# Interface mutations in a minibinder against UbiX

The starting design is a 91-residue helical minibinder modelled against the flavin prenyltransferase UbiX from Archaeoglobus fulgidus. All structures and mutation effects come from calculation, and none is measured experimentally.

Target sequence: MRFVVALTGASGQILGIRLIEKLTELGAEVYAVASRAAKITLKAETDYDEGYVREIATKYYDEDEIAAPFASGSFRHDGMAVVPCSIKTASSIAYGIADNLIARAADVTLKEKRRLVLAIREAPLHSGHLKTLARLAEMGAVIFPPVLSFYTRPKSVDDLIEHTVSRIAEQLGVEVDYRRWG

Starting design: GYKSLKKLSESQQQQMGKLLLQWAKDKKAAGDKDDKNVLRIAEMSEEDAIAFFRSMFLSDDDDEDMDALADRIYDKFLKDYGDKISEIMNQ

Binder helices 3 and 4 cover target Y95 and I97, and the end of helix 4 meets target H126 to T132. The acidic loop that follows and the start of helix 5 surround target K88 and reach target R36. Each variant is compared with the baseline, the best design up to that point.

## Helix 4 and the acidic segment

In F52->Y + R54->N, the original F52 rests against target Y95 and I97, while R54 hydrogen-bonds to target H126 and S127 and contacts G128. The pair is predicted to impair binding. Y52 keeps the same partners, but N54 retains only the backbone bond to H126. Either the shorter reach or the added hydroxyl could be responsible.

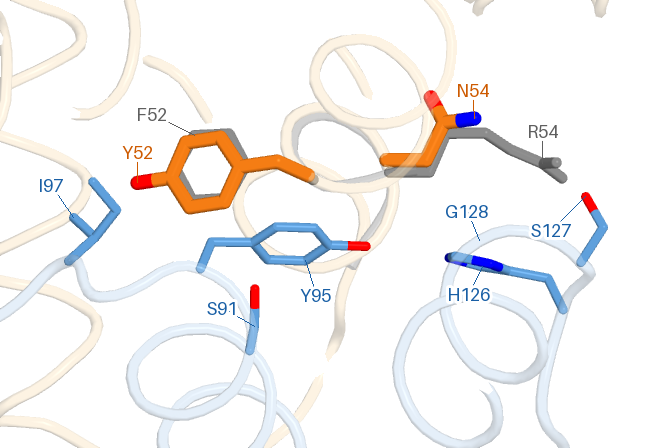
F52->Y + R54->N near target Y95, I97 and H126 to G128, with old side chains gray, new ones orange and target residues blue. Dashes in these pictures mark polar contacts in a single prediction; the text counts only contacts that most of the models share.

D67->Y replaces a helix 5 aspartate that forms a salt bridge with target K88. The calculation disfavors it. The tyrosine only grazes K88, and binder Y2 loses its hydrogen bond there, suggesting that the carboxylate helps hold the lysine in place.

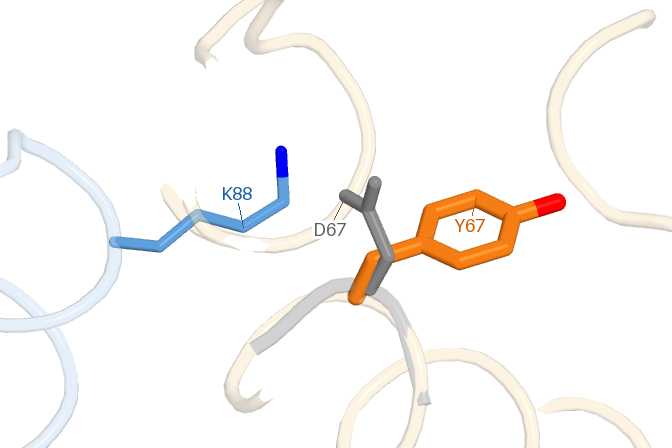
D67->Y beside target K88.

L58->Y + D61->W alters the loop, where the L58 backbone bonds to target H126 and D61 contacts target I87 and pairs with the charge of K88. This variant is strongly disfavored. It yields no reliable binding arrangement. Lost charge and added bulk are plausible causes, but the mutations cannot be separated.

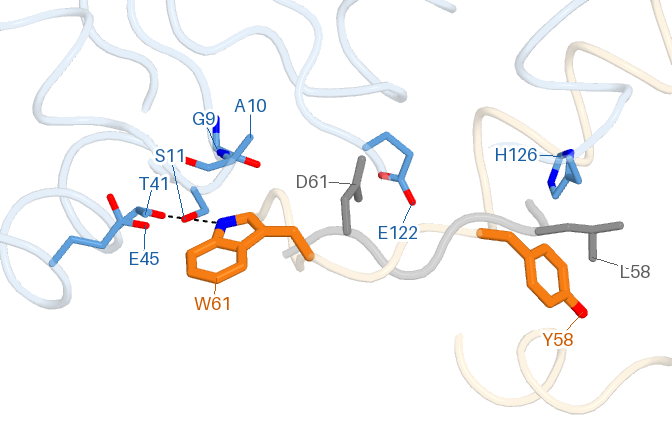
L58->Y + D61->W with target G9 to S11, E122 and H126.

F52->M removes the ring lying against target Y95 and I97, and is predicted to impair binding. Methionine reaches only Y95, so the broader ring probably spans this hydrophobic patch better.

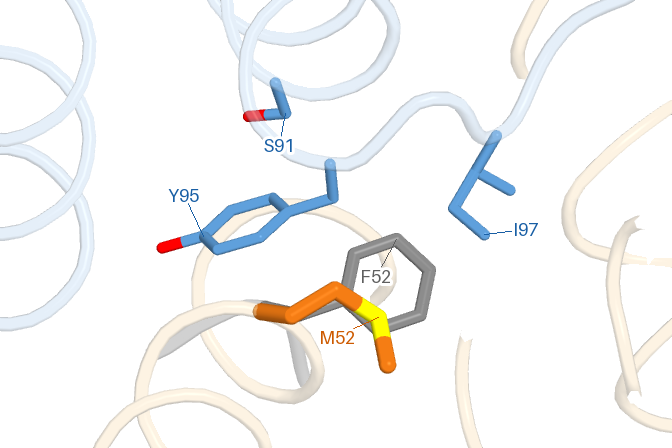
F52->M with target S91, Y95 and I97.

N37->D + M66->D changes an asparagine that contacts target I97 and bonds to the A98 backbone, and a methionine lying against target K88 and T89. Predicted binding is greatly impaired. The complex cannot be modelled reliably, perhaps because partly burying new charges is costly.

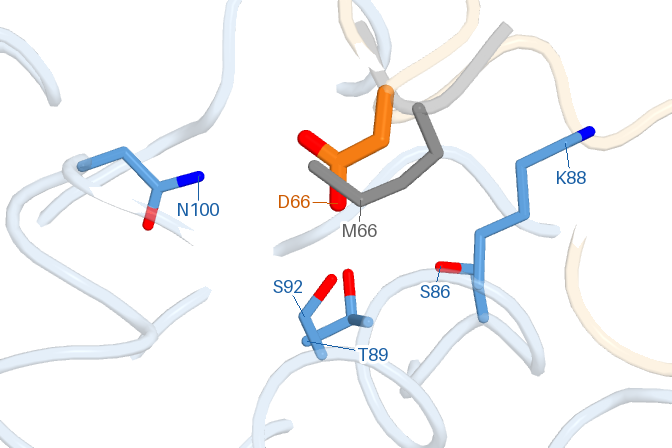
M66->D with target S86, K88, T89, S92 and N100.

E47->Q neutralizes a helix 4 residue in marginal contact with target K131. Predicted binding is essentially unchanged. Glutamine is equally peripheral, suggesting that this charge matters little.

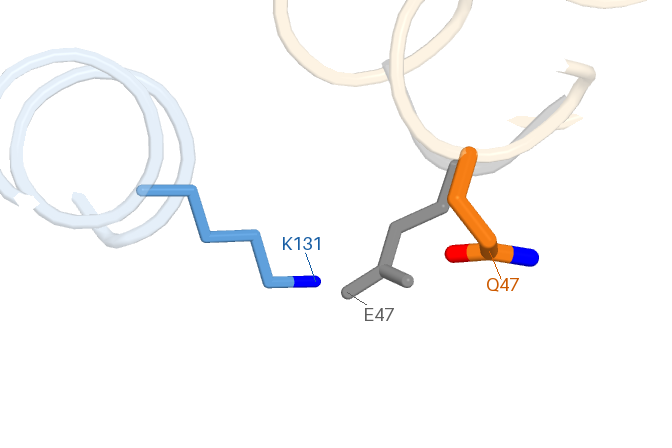
E47->Q near target K131.

K7->N + R54->Q changes a loop lysine with no persistent target partner and the arginine beside target H126 to G128. The pair is predicted to improve binding and becomes the baseline. N7 stays off the interface, and Q54 rests against G128. A neutral side chain may suit the surface near target K131, although the contacts alone do not explain the gain.

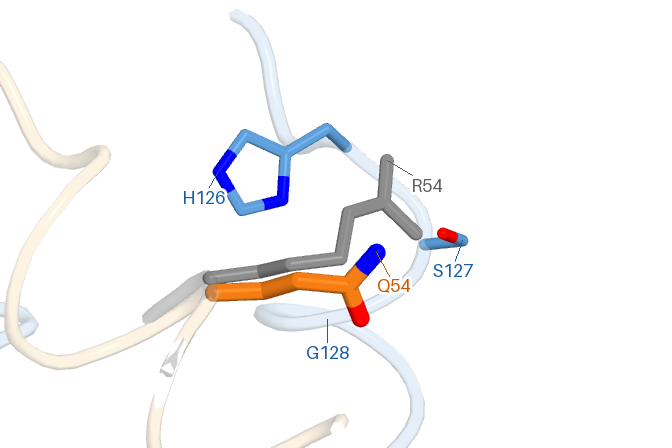
R54->Q with target H126, S127 and G128.

D62->Q changes a loop residue that only brushes target G9 and A37. It is disfavored by the calculation. Q62 remains marginal, but binder Y2 and L58 lose their hydrogen bonds to the target, so the effect may be indirect, through loop shape.

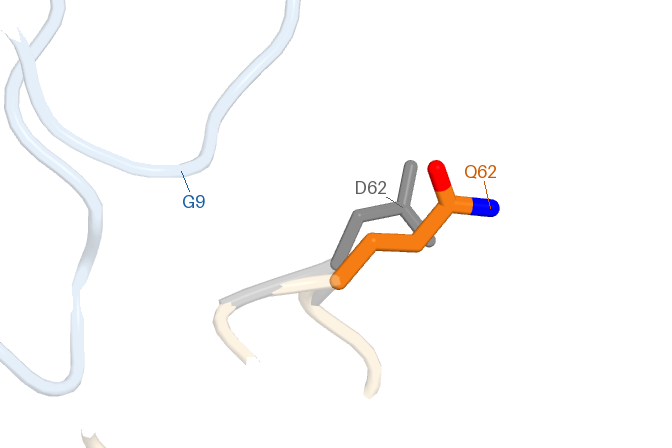
D62->Q near target G9.

## Helix 3 and the edges of the interface

In R40->I + R72->Y, the original R40 lies against target I97, while R72 has no lasting contact in this baseline. The calculation strongly disfavors the pair. I40 still meets I97, but binder M44 loses that contact and binder S55 loses its bond to target T132. This suggests a shifted fit, attributable to neither mutation alone.

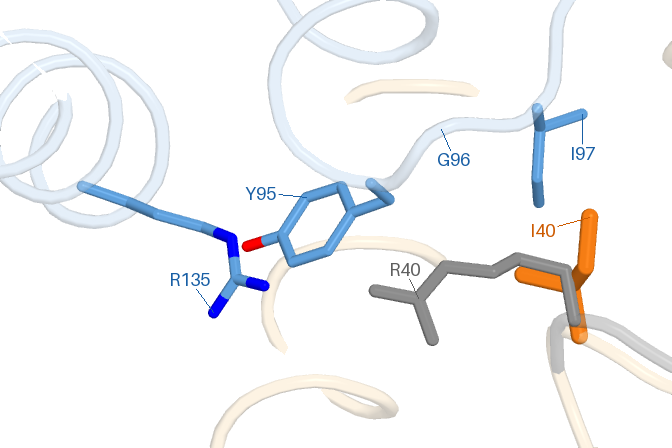
R40->I with target Y95, G96, I97 and R135.

Q54->R restores arginine where glutamine contacts target G128, leaving binder N7 in place. The reversal is predicted to impair binding, which points to Q54 as a source of the earlier gain. Arginine adds contact with target H126 and a hydrogen bond to S127, but its charge or flexibility may cost more than these return.

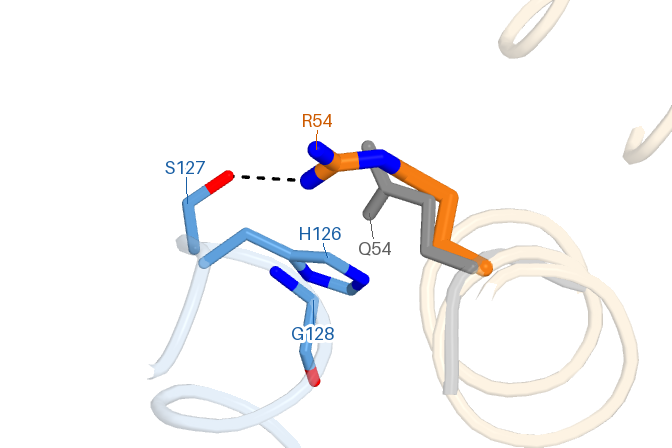
Q54->R with target H126, S127 and G128.

E10->P replaces a helix 2 glutamate that skims target S127. It is slightly favored and is carried forward. Proline makes no lasting target contact, so the contacts leave this small gain unexplained.

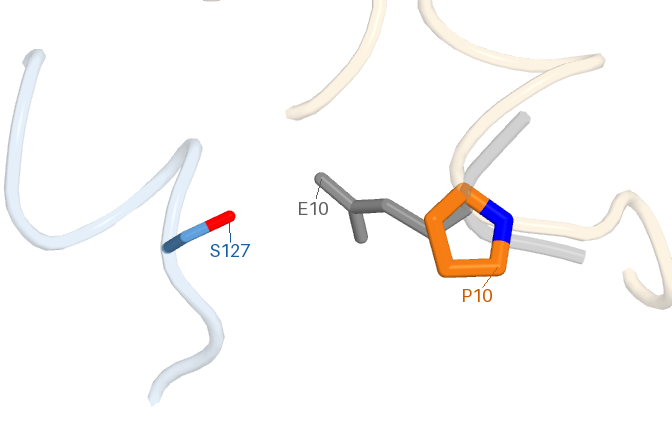
E10->P near target S127.

M66->D, now alone, removes the methionine against target K88 and T89. It is predicted to impair binding. D66 instead forms a salt bridge with target R36, while binder L58 and S59 lose contacts. The new charge pair apparently fails to replace the nonpolar packing.

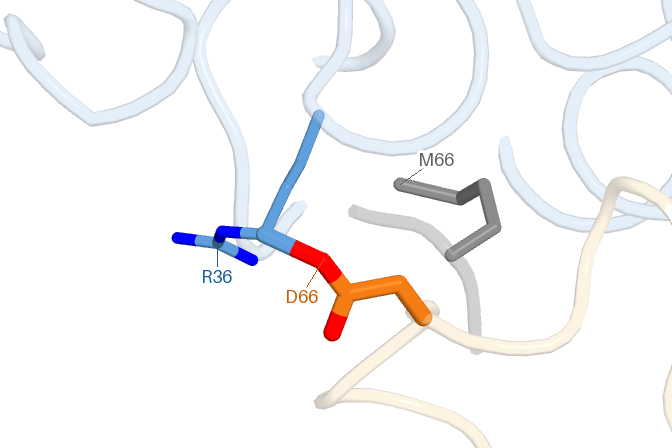
M66->D near target R36, with the old binder overlaid on the new pose.

L78->E + D83->K changes helix 5 residues that do not engage the target. The calculation shows no clear preference. Both new residues also stay off the interface, which probably explains the tolerance.

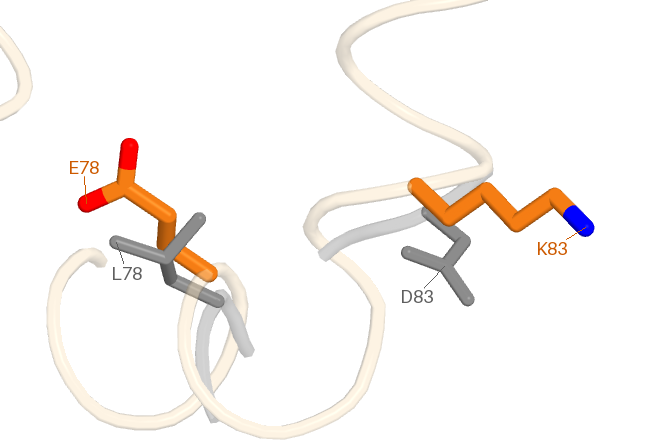
L78->E + D83->K, with no target residue close enough to draw.

R40->N shortens the side chain resting against target I97. Predicted binding stays about level, and the baseline keeps R40. Asparagine bonds to the backbone of target G96, possibly offsetting the lost packing.

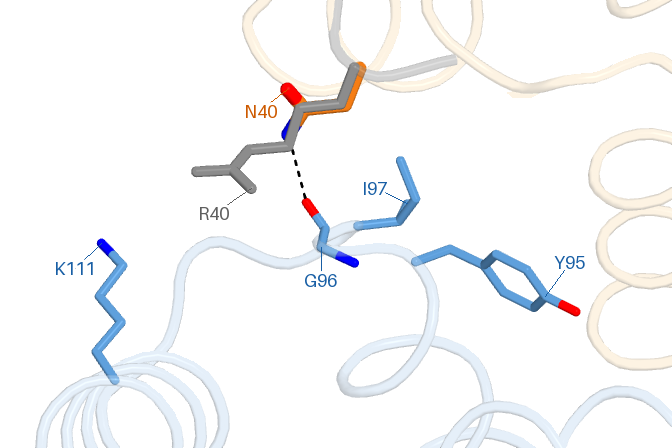
R40->N with target Y95, G96, I97 and K111.

R72->N removes an arginine that, in the current baseline, forms a salt bridge with target D99. The computed effect is negligible, and the mutation is not kept. N72 loses the contact, while binder E64 gains contacts with target A37 and I40. The bridge seems either weak or compensated.

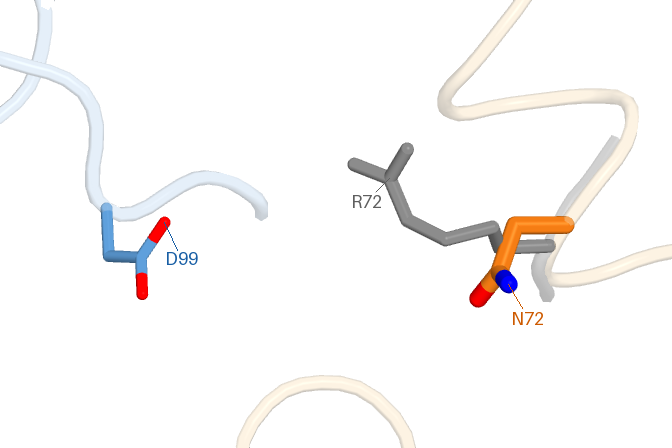
R72->N near target D99.

## Around target K88, Y95 and I97

D61->V replaces the aspartate that engages both the charge and the backbone of target K88. It is predicted to impair binding severely. Valine touches target A10 instead, and binder L58 and S59 lose their bonds to target H126 and H129. D61 therefore appears to anchor the loop, consistent with the earlier variant containing W61.

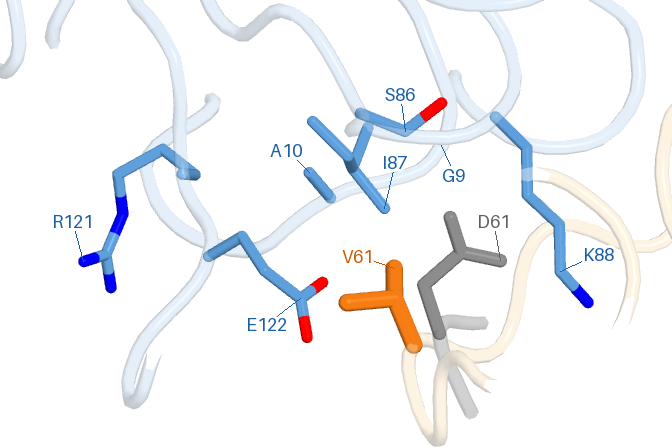
D61->V with target G9, A10, S86 to K88, R121 and E122.

M44->F changes the methionine between helices 3 and 4, which in this baseline contacts target Y95. The mutation is favored by the calculation and joins the baseline. Phenylalanine meets both Y95 and I97, and probably covers the patch more fully, as it does at binder position 52.

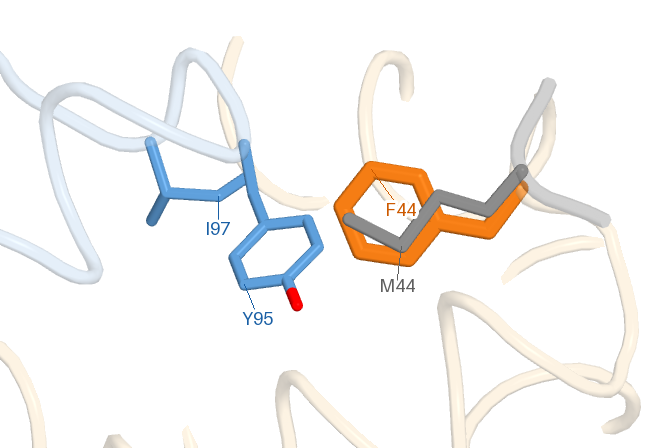
M44->F with target Y95 and I97.

Y2->D replaces the helix 1 tyrosine that hydrogen-bonds to target K88. It is predicted to impair binding. Despite its complementary charge, D2 finds no stable partner, probably because it is too short to reach the lysine.

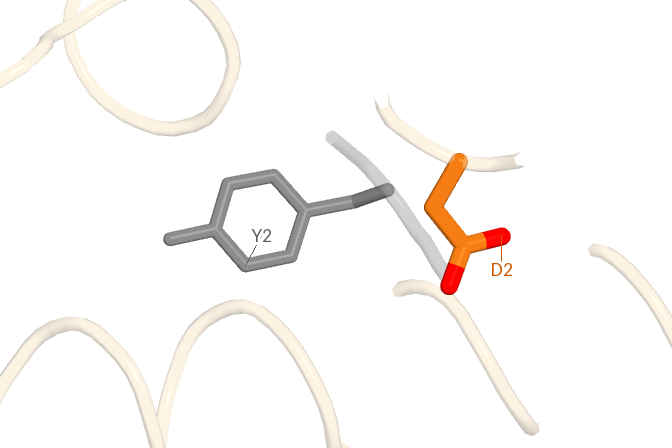
Y2->D, with the old binder overlaid on the new pose and no target residue close enough to draw.

## The assembled interface

The best design carries K7->N + E10->P + M44->F + R54->Q. The calculation strongly favors it over the start and models its interface with confidence.

Final design: GYKSLKNLSPSQQQQMGKLLLQWAKDKKAAGDKDDKNVLRIAEFSEEDAIAFFQSMFLSDDDDEDMDALADRIYDKFLKDYGDKISEIMNQ

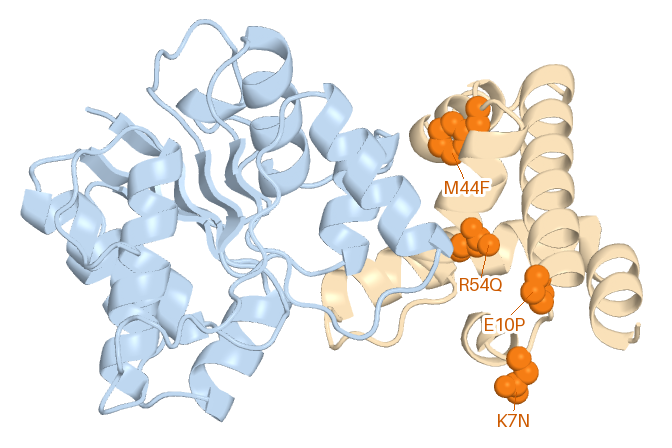
The final complex, with the target pale blue, the binder pale orange and side chains that differ from the start as orange spheres.

The predictions favor a binder that covers target Y95 and I97 with phenylalanine at positions 44 and 52, where methionine does less well. Around target K88, they favor aspartates at binder positions 61 and 67, a long hydrogen-bonding side chain such as Y2, and nonpolar packing from M66. Beside target G128, glutamine is preferred to arginine at position 54. Binder N37, S55, S59, D63 and D65 supply further modelled hydrogen bonds, though none is varied alone.

The calculation argues most strongly against a hydrophobic replacement for binder D61. It also disfavors aspartate at positions 2 and 66 and glutamine at 62, whereas the substitutions tried at 47, 78 and 83, and asparagine at 40 or 72, make little predicted difference.